How does a helix hold on to a protein face that mixes greasy patches, small polar groups and charges? It has to cover the hydrophobic side chains while finding partners for the polar groups it takes away from water. Our target, an orphan protein from Cytophagales, poses this problem on a surface of strands and loops. The sequence here may be just one domain of it.

Target: MNILTTLLISISLASHAPIHSNKHEFHTSIAEIEYNNQSKAFEVSLRVFIDDFEKALGSLSGKKETLDKSDKHHQLIMKYIRQRFFITNRRGKKKEMTLIGKEFKTDAVWLYIEIPFRESLRKATFTNSILMEHFDDQVNIINLQYKGKKESFLFRKNKLVQGVNIGR

Starting 81-residue minibinder: MPRSGSLRERIRRILERFLDRVEALLAAIGSYVRQLYEAIRRGLEPGDPEVERLVEKIQIAQYYLIFATLRLRDDLVEALQ

Nothing here is measured experimentally: structures and binding effects alike are computational predictions.

The binder lays its second helix across the site. Its I60, Y63, Y64, I66, F67 and L70 supply packing, while E56, Q59, R73, D74 and E78 make polar contacts. Mutations always refer to the binder, and each variant is built on and compared with the current lead, initially this design.

## Variant 1

I11V, E56Q, Q59N and Y63F together rank far lower, with no dependable binding pose. In the lead, E56 pairs with target K159, Q59 hydrogen-bonds to target R156, and Y63 rests on target T28, V139 and I141. Losing charge, reach or a hydroxyl could each matter.

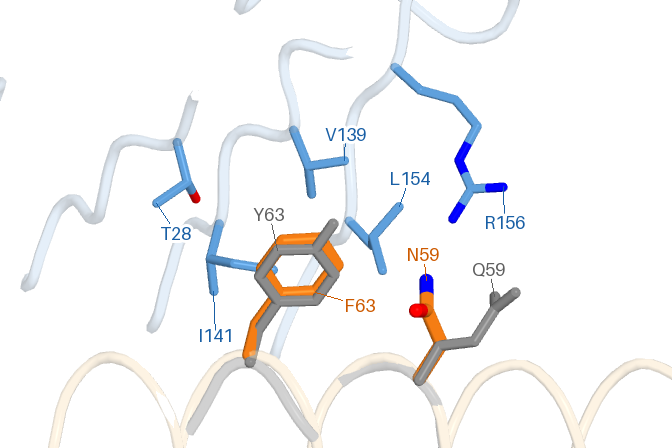
Y63F and Q59N on the earlier pose near target T28, V139, I141 and R156, with old side chains gray, new ones orange and target residues blue. Only one of the repeated predictions is pictured each time, with dashes for its possible hydrogen bonds; the discussion ignores those that don't recur across predictions.

## Variant 2

I11A with E78I is predicted to be damaging. Position 11 makes no stable target contact either way. Isoleucine 78 touches target K105 but cannot keep glutamate's salt bridge, and the pose moves. The lost charge pair is a plausible cause.

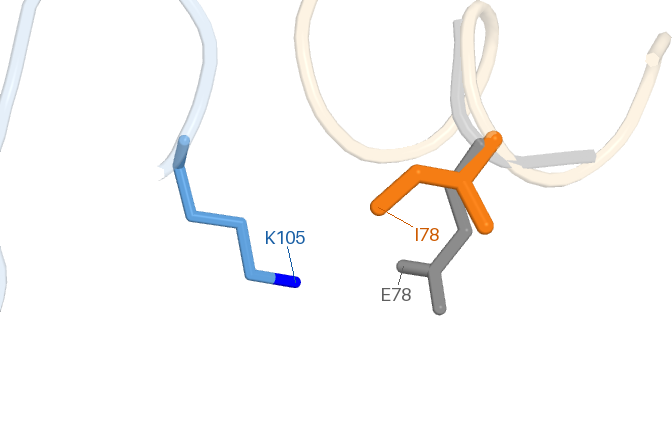
E78I beside target K105, with the old binder laid onto the new pose.

## Variant 3

Y63E and I66L rank much lower, and the binder's placement becomes uncertain. Glutamate brings a charge to the largely nonpolar patch that Y63 covers, which is probably costly. Leucine also changes the shape facing target F26.

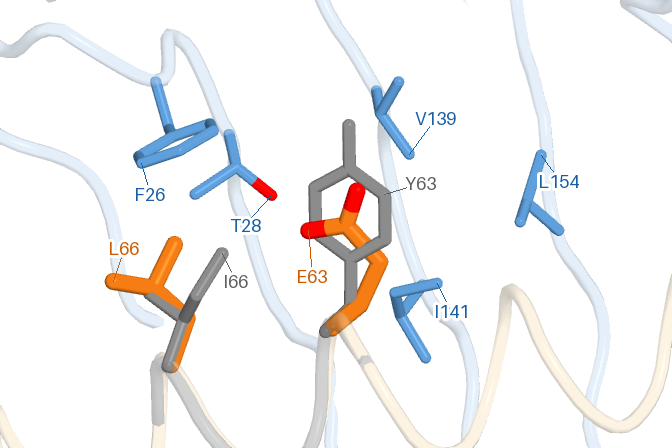
Y63E and I66L on the earlier pose, near target F26, T28, V139 and I141.

## Variant 4

Combining E56K, Y63F, D74S and L76M is predicted to be severely damaging, leaving no trustworthy pose. Lysine 56 would face the like-charged target K159, and serine may be too short for D74's hydrogen bond to target T106. L76 has no steady partner to lose.

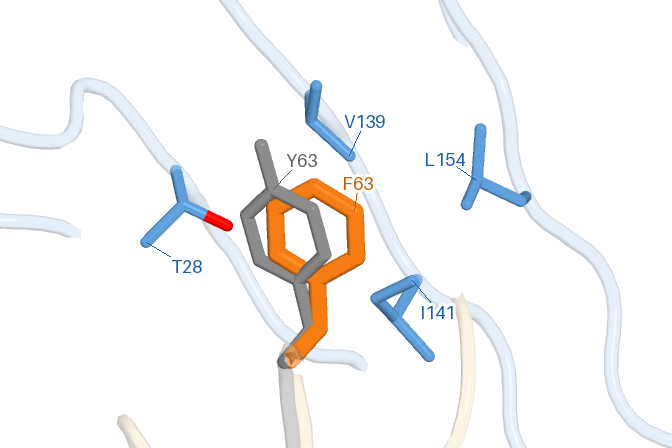
Y63F on the earlier pose, near target T28, V139 and I141.

## Variant 5

With I11V, L44N, I60Y and Y63L, the design ranks far lower and finds no convincing pose. I11 and L44 lie outside the interface. Tyrosine may crowd the place where I60 meets target S152 and L154, while leucine removes the neighboring ring at 63.

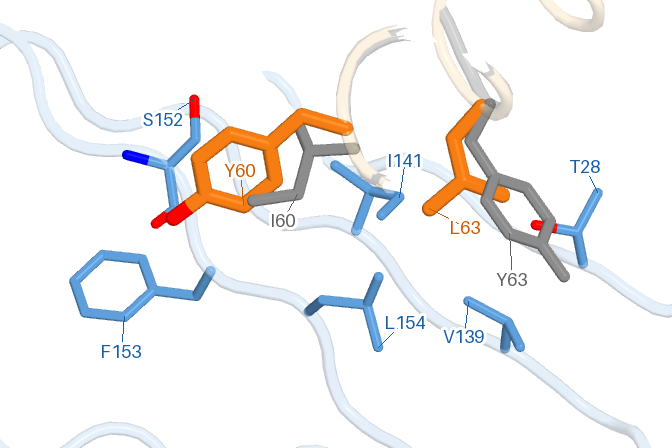
I60Y and Y63L on the earlier pose, near target V139, I141, S152 and L154.

## Variant 6

E56S plus D74N is predicted to be strongly damaging, and the pose is unreliable. Both remove a negative charge, from the residues meeting target K159 and T106 respectively. This lysine- and arginine-bearing site may favor acids there.

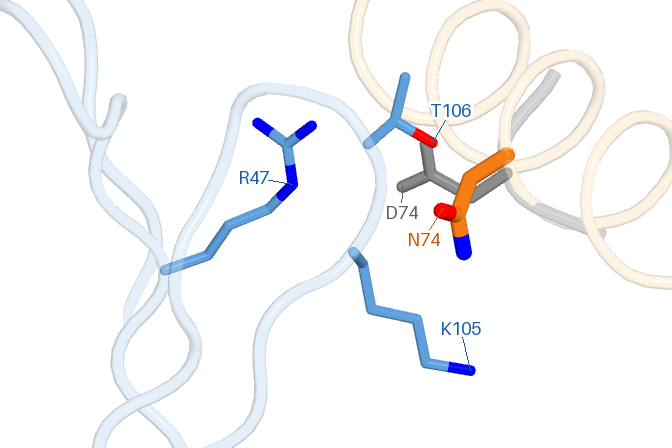
D74N on the earlier pose, near target R47, K105 and T106.

## Variant 7

I60L and Y63F rank far lower, again without a credible pose. Both are conservative: one moves a branch beside target L154, and the other deletes a hydroxyl from the ring on target V139 and I141. This patch may demand a precise fit.

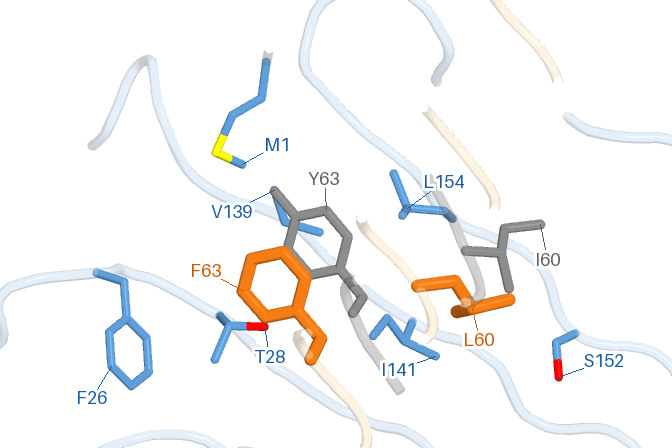
I60L and Y63F near target T28, V139, I141, S152 and L154.

## Variant 8

F67H with L70F is predicted to be advantageous. Histidine keeps phenylalanine's packing against target T28, S29 and I30, and adds hydrogen bonds to T28 and the S29 backbone. F70 retains leucine's contact with target R47 and also reaches target F49. Either gain could help, and both mutations enter the current lead.

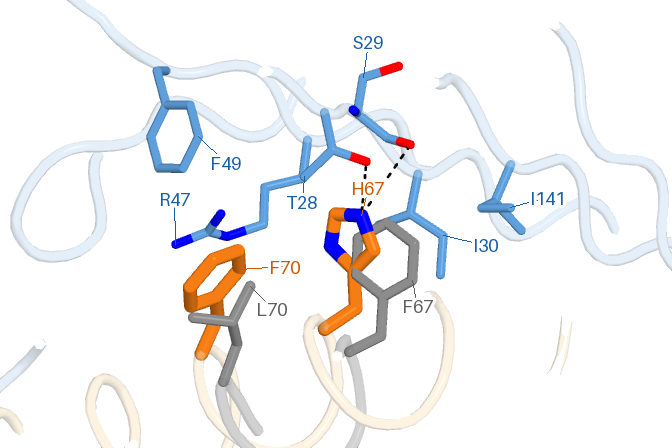
F67H and L70F near target T28, S29, I30, R47 and F49.

## Variant 9

E56D, T69I, R73I and E78Q rank much lower, with no well-defined pose. The salt bridges to target K159, D107 and K105 are all at risk, since the acid at 56 shortens and positions 73 and 78 lose their charges. T69 has no regular target contact.

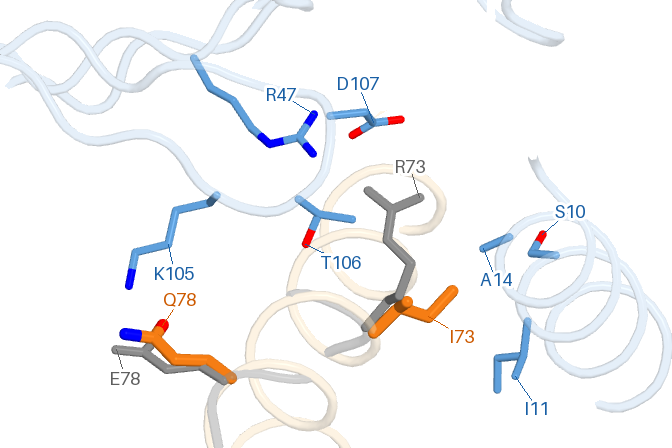
R73I and E78Q on the earlier pose, near target R47, K105, T106 and D107.

## Variant 10

L19F and E78D are predicted to be tolerated, ranking about level with the lead, which stays. Position 19, in the first helix, remains outside the interface. Although the pose moves, aspartate keeps the salt bridge to target K105, suggesting that charge matters more here than length.

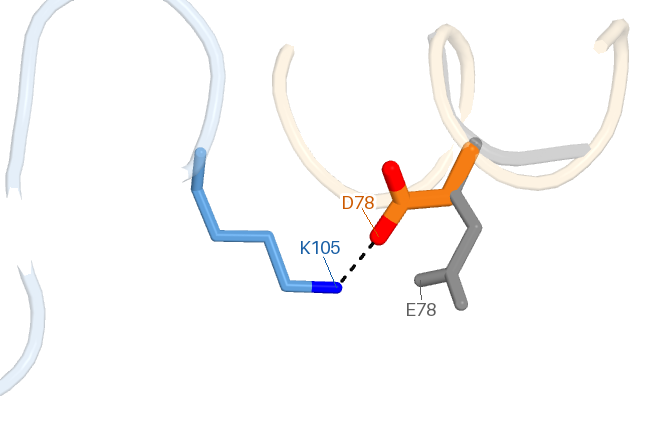
E78D beside target K105, with the old binder laid onto the new pose.

## Variant 11

The set E56M, F70R, R71E and E78D ranks far lower, and its pose is in doubt. Methionine cannot pair ionically with target K159, and arginine 70 would put a positive charge against target R47. The charge also reverses at 71, which only grazes target W110.

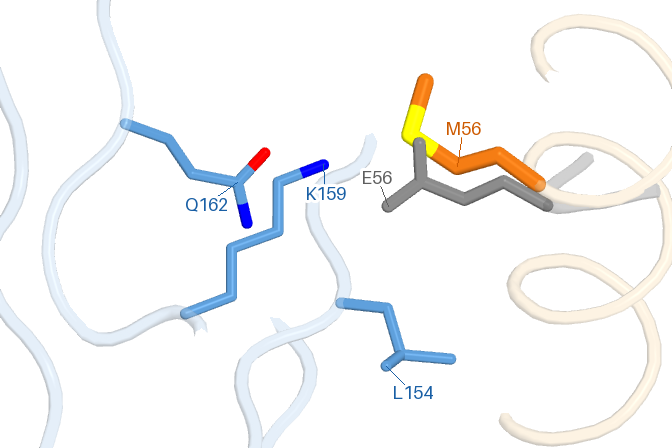
E56M on the earlier pose, near target L154, K159 and Q162.

## Variant 12

Y64N with E78D is predicted to be highly advantageous. The lead's tyrosine lies against target I30 and N143, whereas the smaller asparagine hydrogen-bonds to N143, amide to amide. The binder shifts and D74 loses its bond to target T106. D78 still pairs with target K105, though near the like-charged target E103.

Since E78D made little difference alongside L19F, Y64N is the likelier contributor, but it is never tested alone. Both are carried forward.

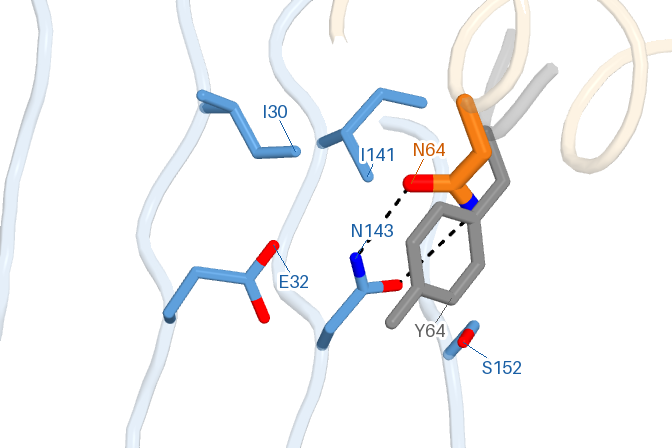
Y64N near target I30, I141, N143 and S152.

## Variant 13

E56Q, L65Q, H67K and R73H rank far lower and yield no reliable pose. L65 is outside the interface, but the others put the salt bridges to target K159 and D107 at stake, along with histidine's bonds to target T28 and S29. A flexible lysine probably cannot reproduce that ring's geometry.

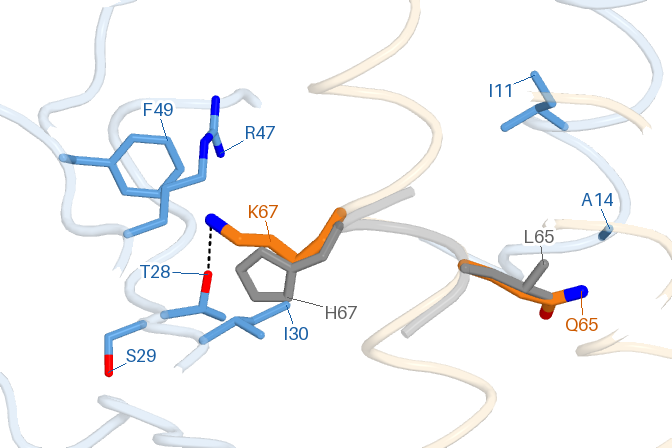
H67K and L65Q, with target T28, S29, I30 and R47.

## Variant 14

Y32L and V77T leave the ranking essentially unchanged, and the lead is kept. The pose moves, but position 32 still has no stable target contact, and threonine, similar in shape to valine, likewise just brushes target T106.

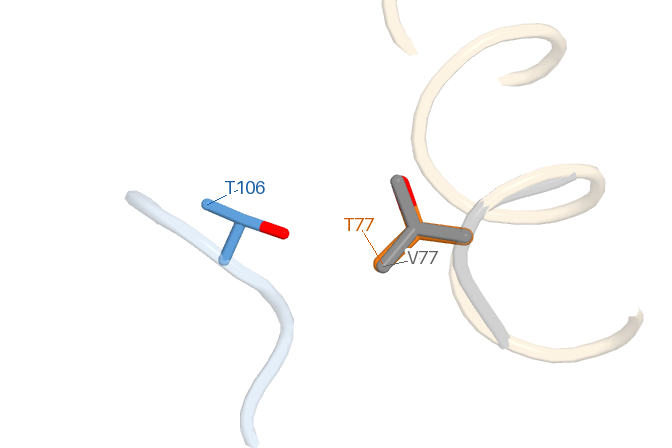
V77T beside target T106, with the old binder laid onto the new pose.

## Variant 15

I60M with L65Q ranks lower. Methionine meets the same target residues as isoleucine, S152, F153 and L154, and position 65 stays out of contact. D74 even regains its bond to target T106, and D78 no longer sits close to target E103. The contacts do not explain the decline.

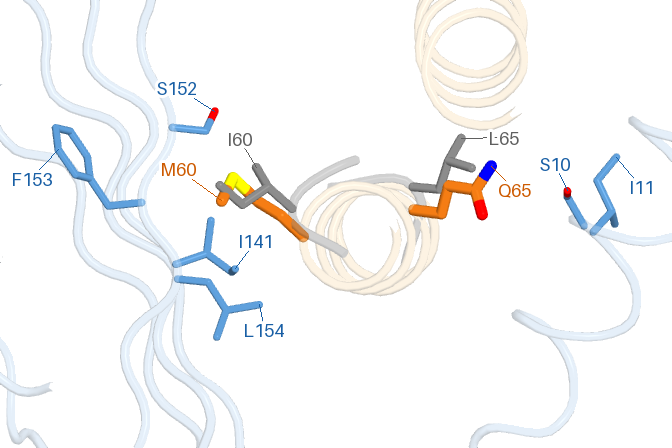
I60M and L65Q, with target I141, S152, F153 and L154.

## Variant 16

I60Y and Y63L are predicted to be very damaging. In a shifted pose, tyrosine 60 keeps target L154 but loses S152 and F153, while leucine 63 trades target T28 for L154. Swapping the aromatic and aliphatic positions seems to spoil the fit, despite a restored bond from D74 to target T106.

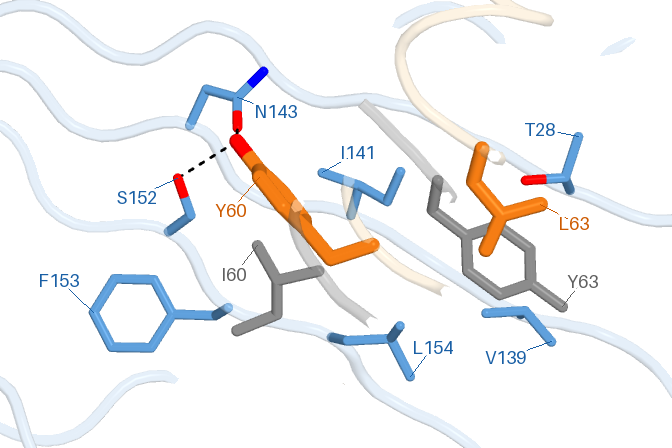
I60Y and Y63L near target T28, V139, I141, S152, F153 and L154.

## Variant 17

L19F, Q62I, D74E and V77T together rank higher. The longer E74 keeps aspartate's salt bridge to target R47 and its packing against K105, and adds a hydrogen bond to target W110, though it remains near the acidic target D107. T77 now sits more fully against target T106, and D78 is clear of target E103. Positions 19 and 62 make no steady target contact. Glutamate's reach is an appealing explanation, but no variant isolates it. All four mutations are kept.

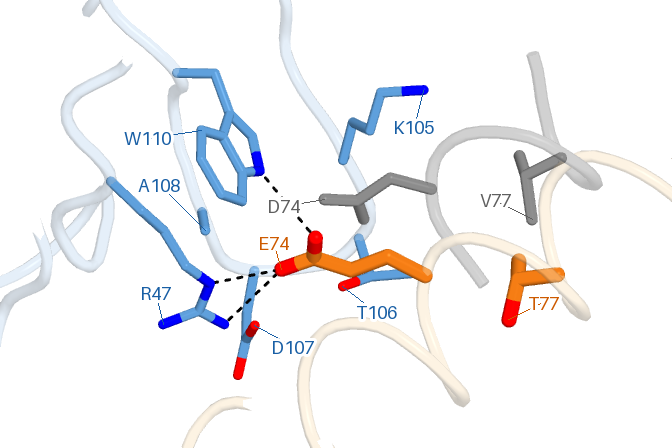
D74E and V77T near target R47, K105, T106, D107 and W110.

## What the target asks for

That variant is the best overall. It ranks far higher than the start, with a confidently predicted interface, and carries L19F, Q62I, Y64N, F67H, L70F, D74E, V77T and E78D.

Final design: MPRSGSLRERIRRILERFFDRVEALLAAIGSYVRQLYEAIRRGLEPGDPEVERLVEKIQIAIYNLIHATFRLREDLTDALQ

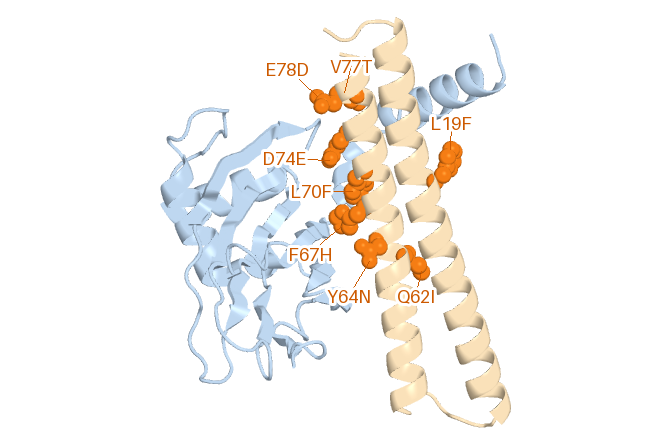
The final complex, with the target pale blue, the binder pale orange and side chains that differ from the start as orange spheres.

The predictions favor closely fitted packing along the binder's second helix: I60 on target S152, F153 and L154, Y63 on target T28, V139 and I141, I66 on target F26, and an aromatic ring at 70 against target R47 and F49. In between, they favor compact hydrogen-bonding side chains, with asparagine 64 for target N143 and histidine 67 for target T28 and S29.

Around this core, they favor complementary charges: E56 for target K159, R73 for target D107, E74 for target R47, and either acid at 78 for target K105. Binder R71 and T77 add packing against target W110 and T106.

They argue against removing those charges or replacing E56, I60 or Y63, even conservatively. Every variant altering one of those three residues ranks lower, although always with other mutations present, so each individual requirement remains an inference.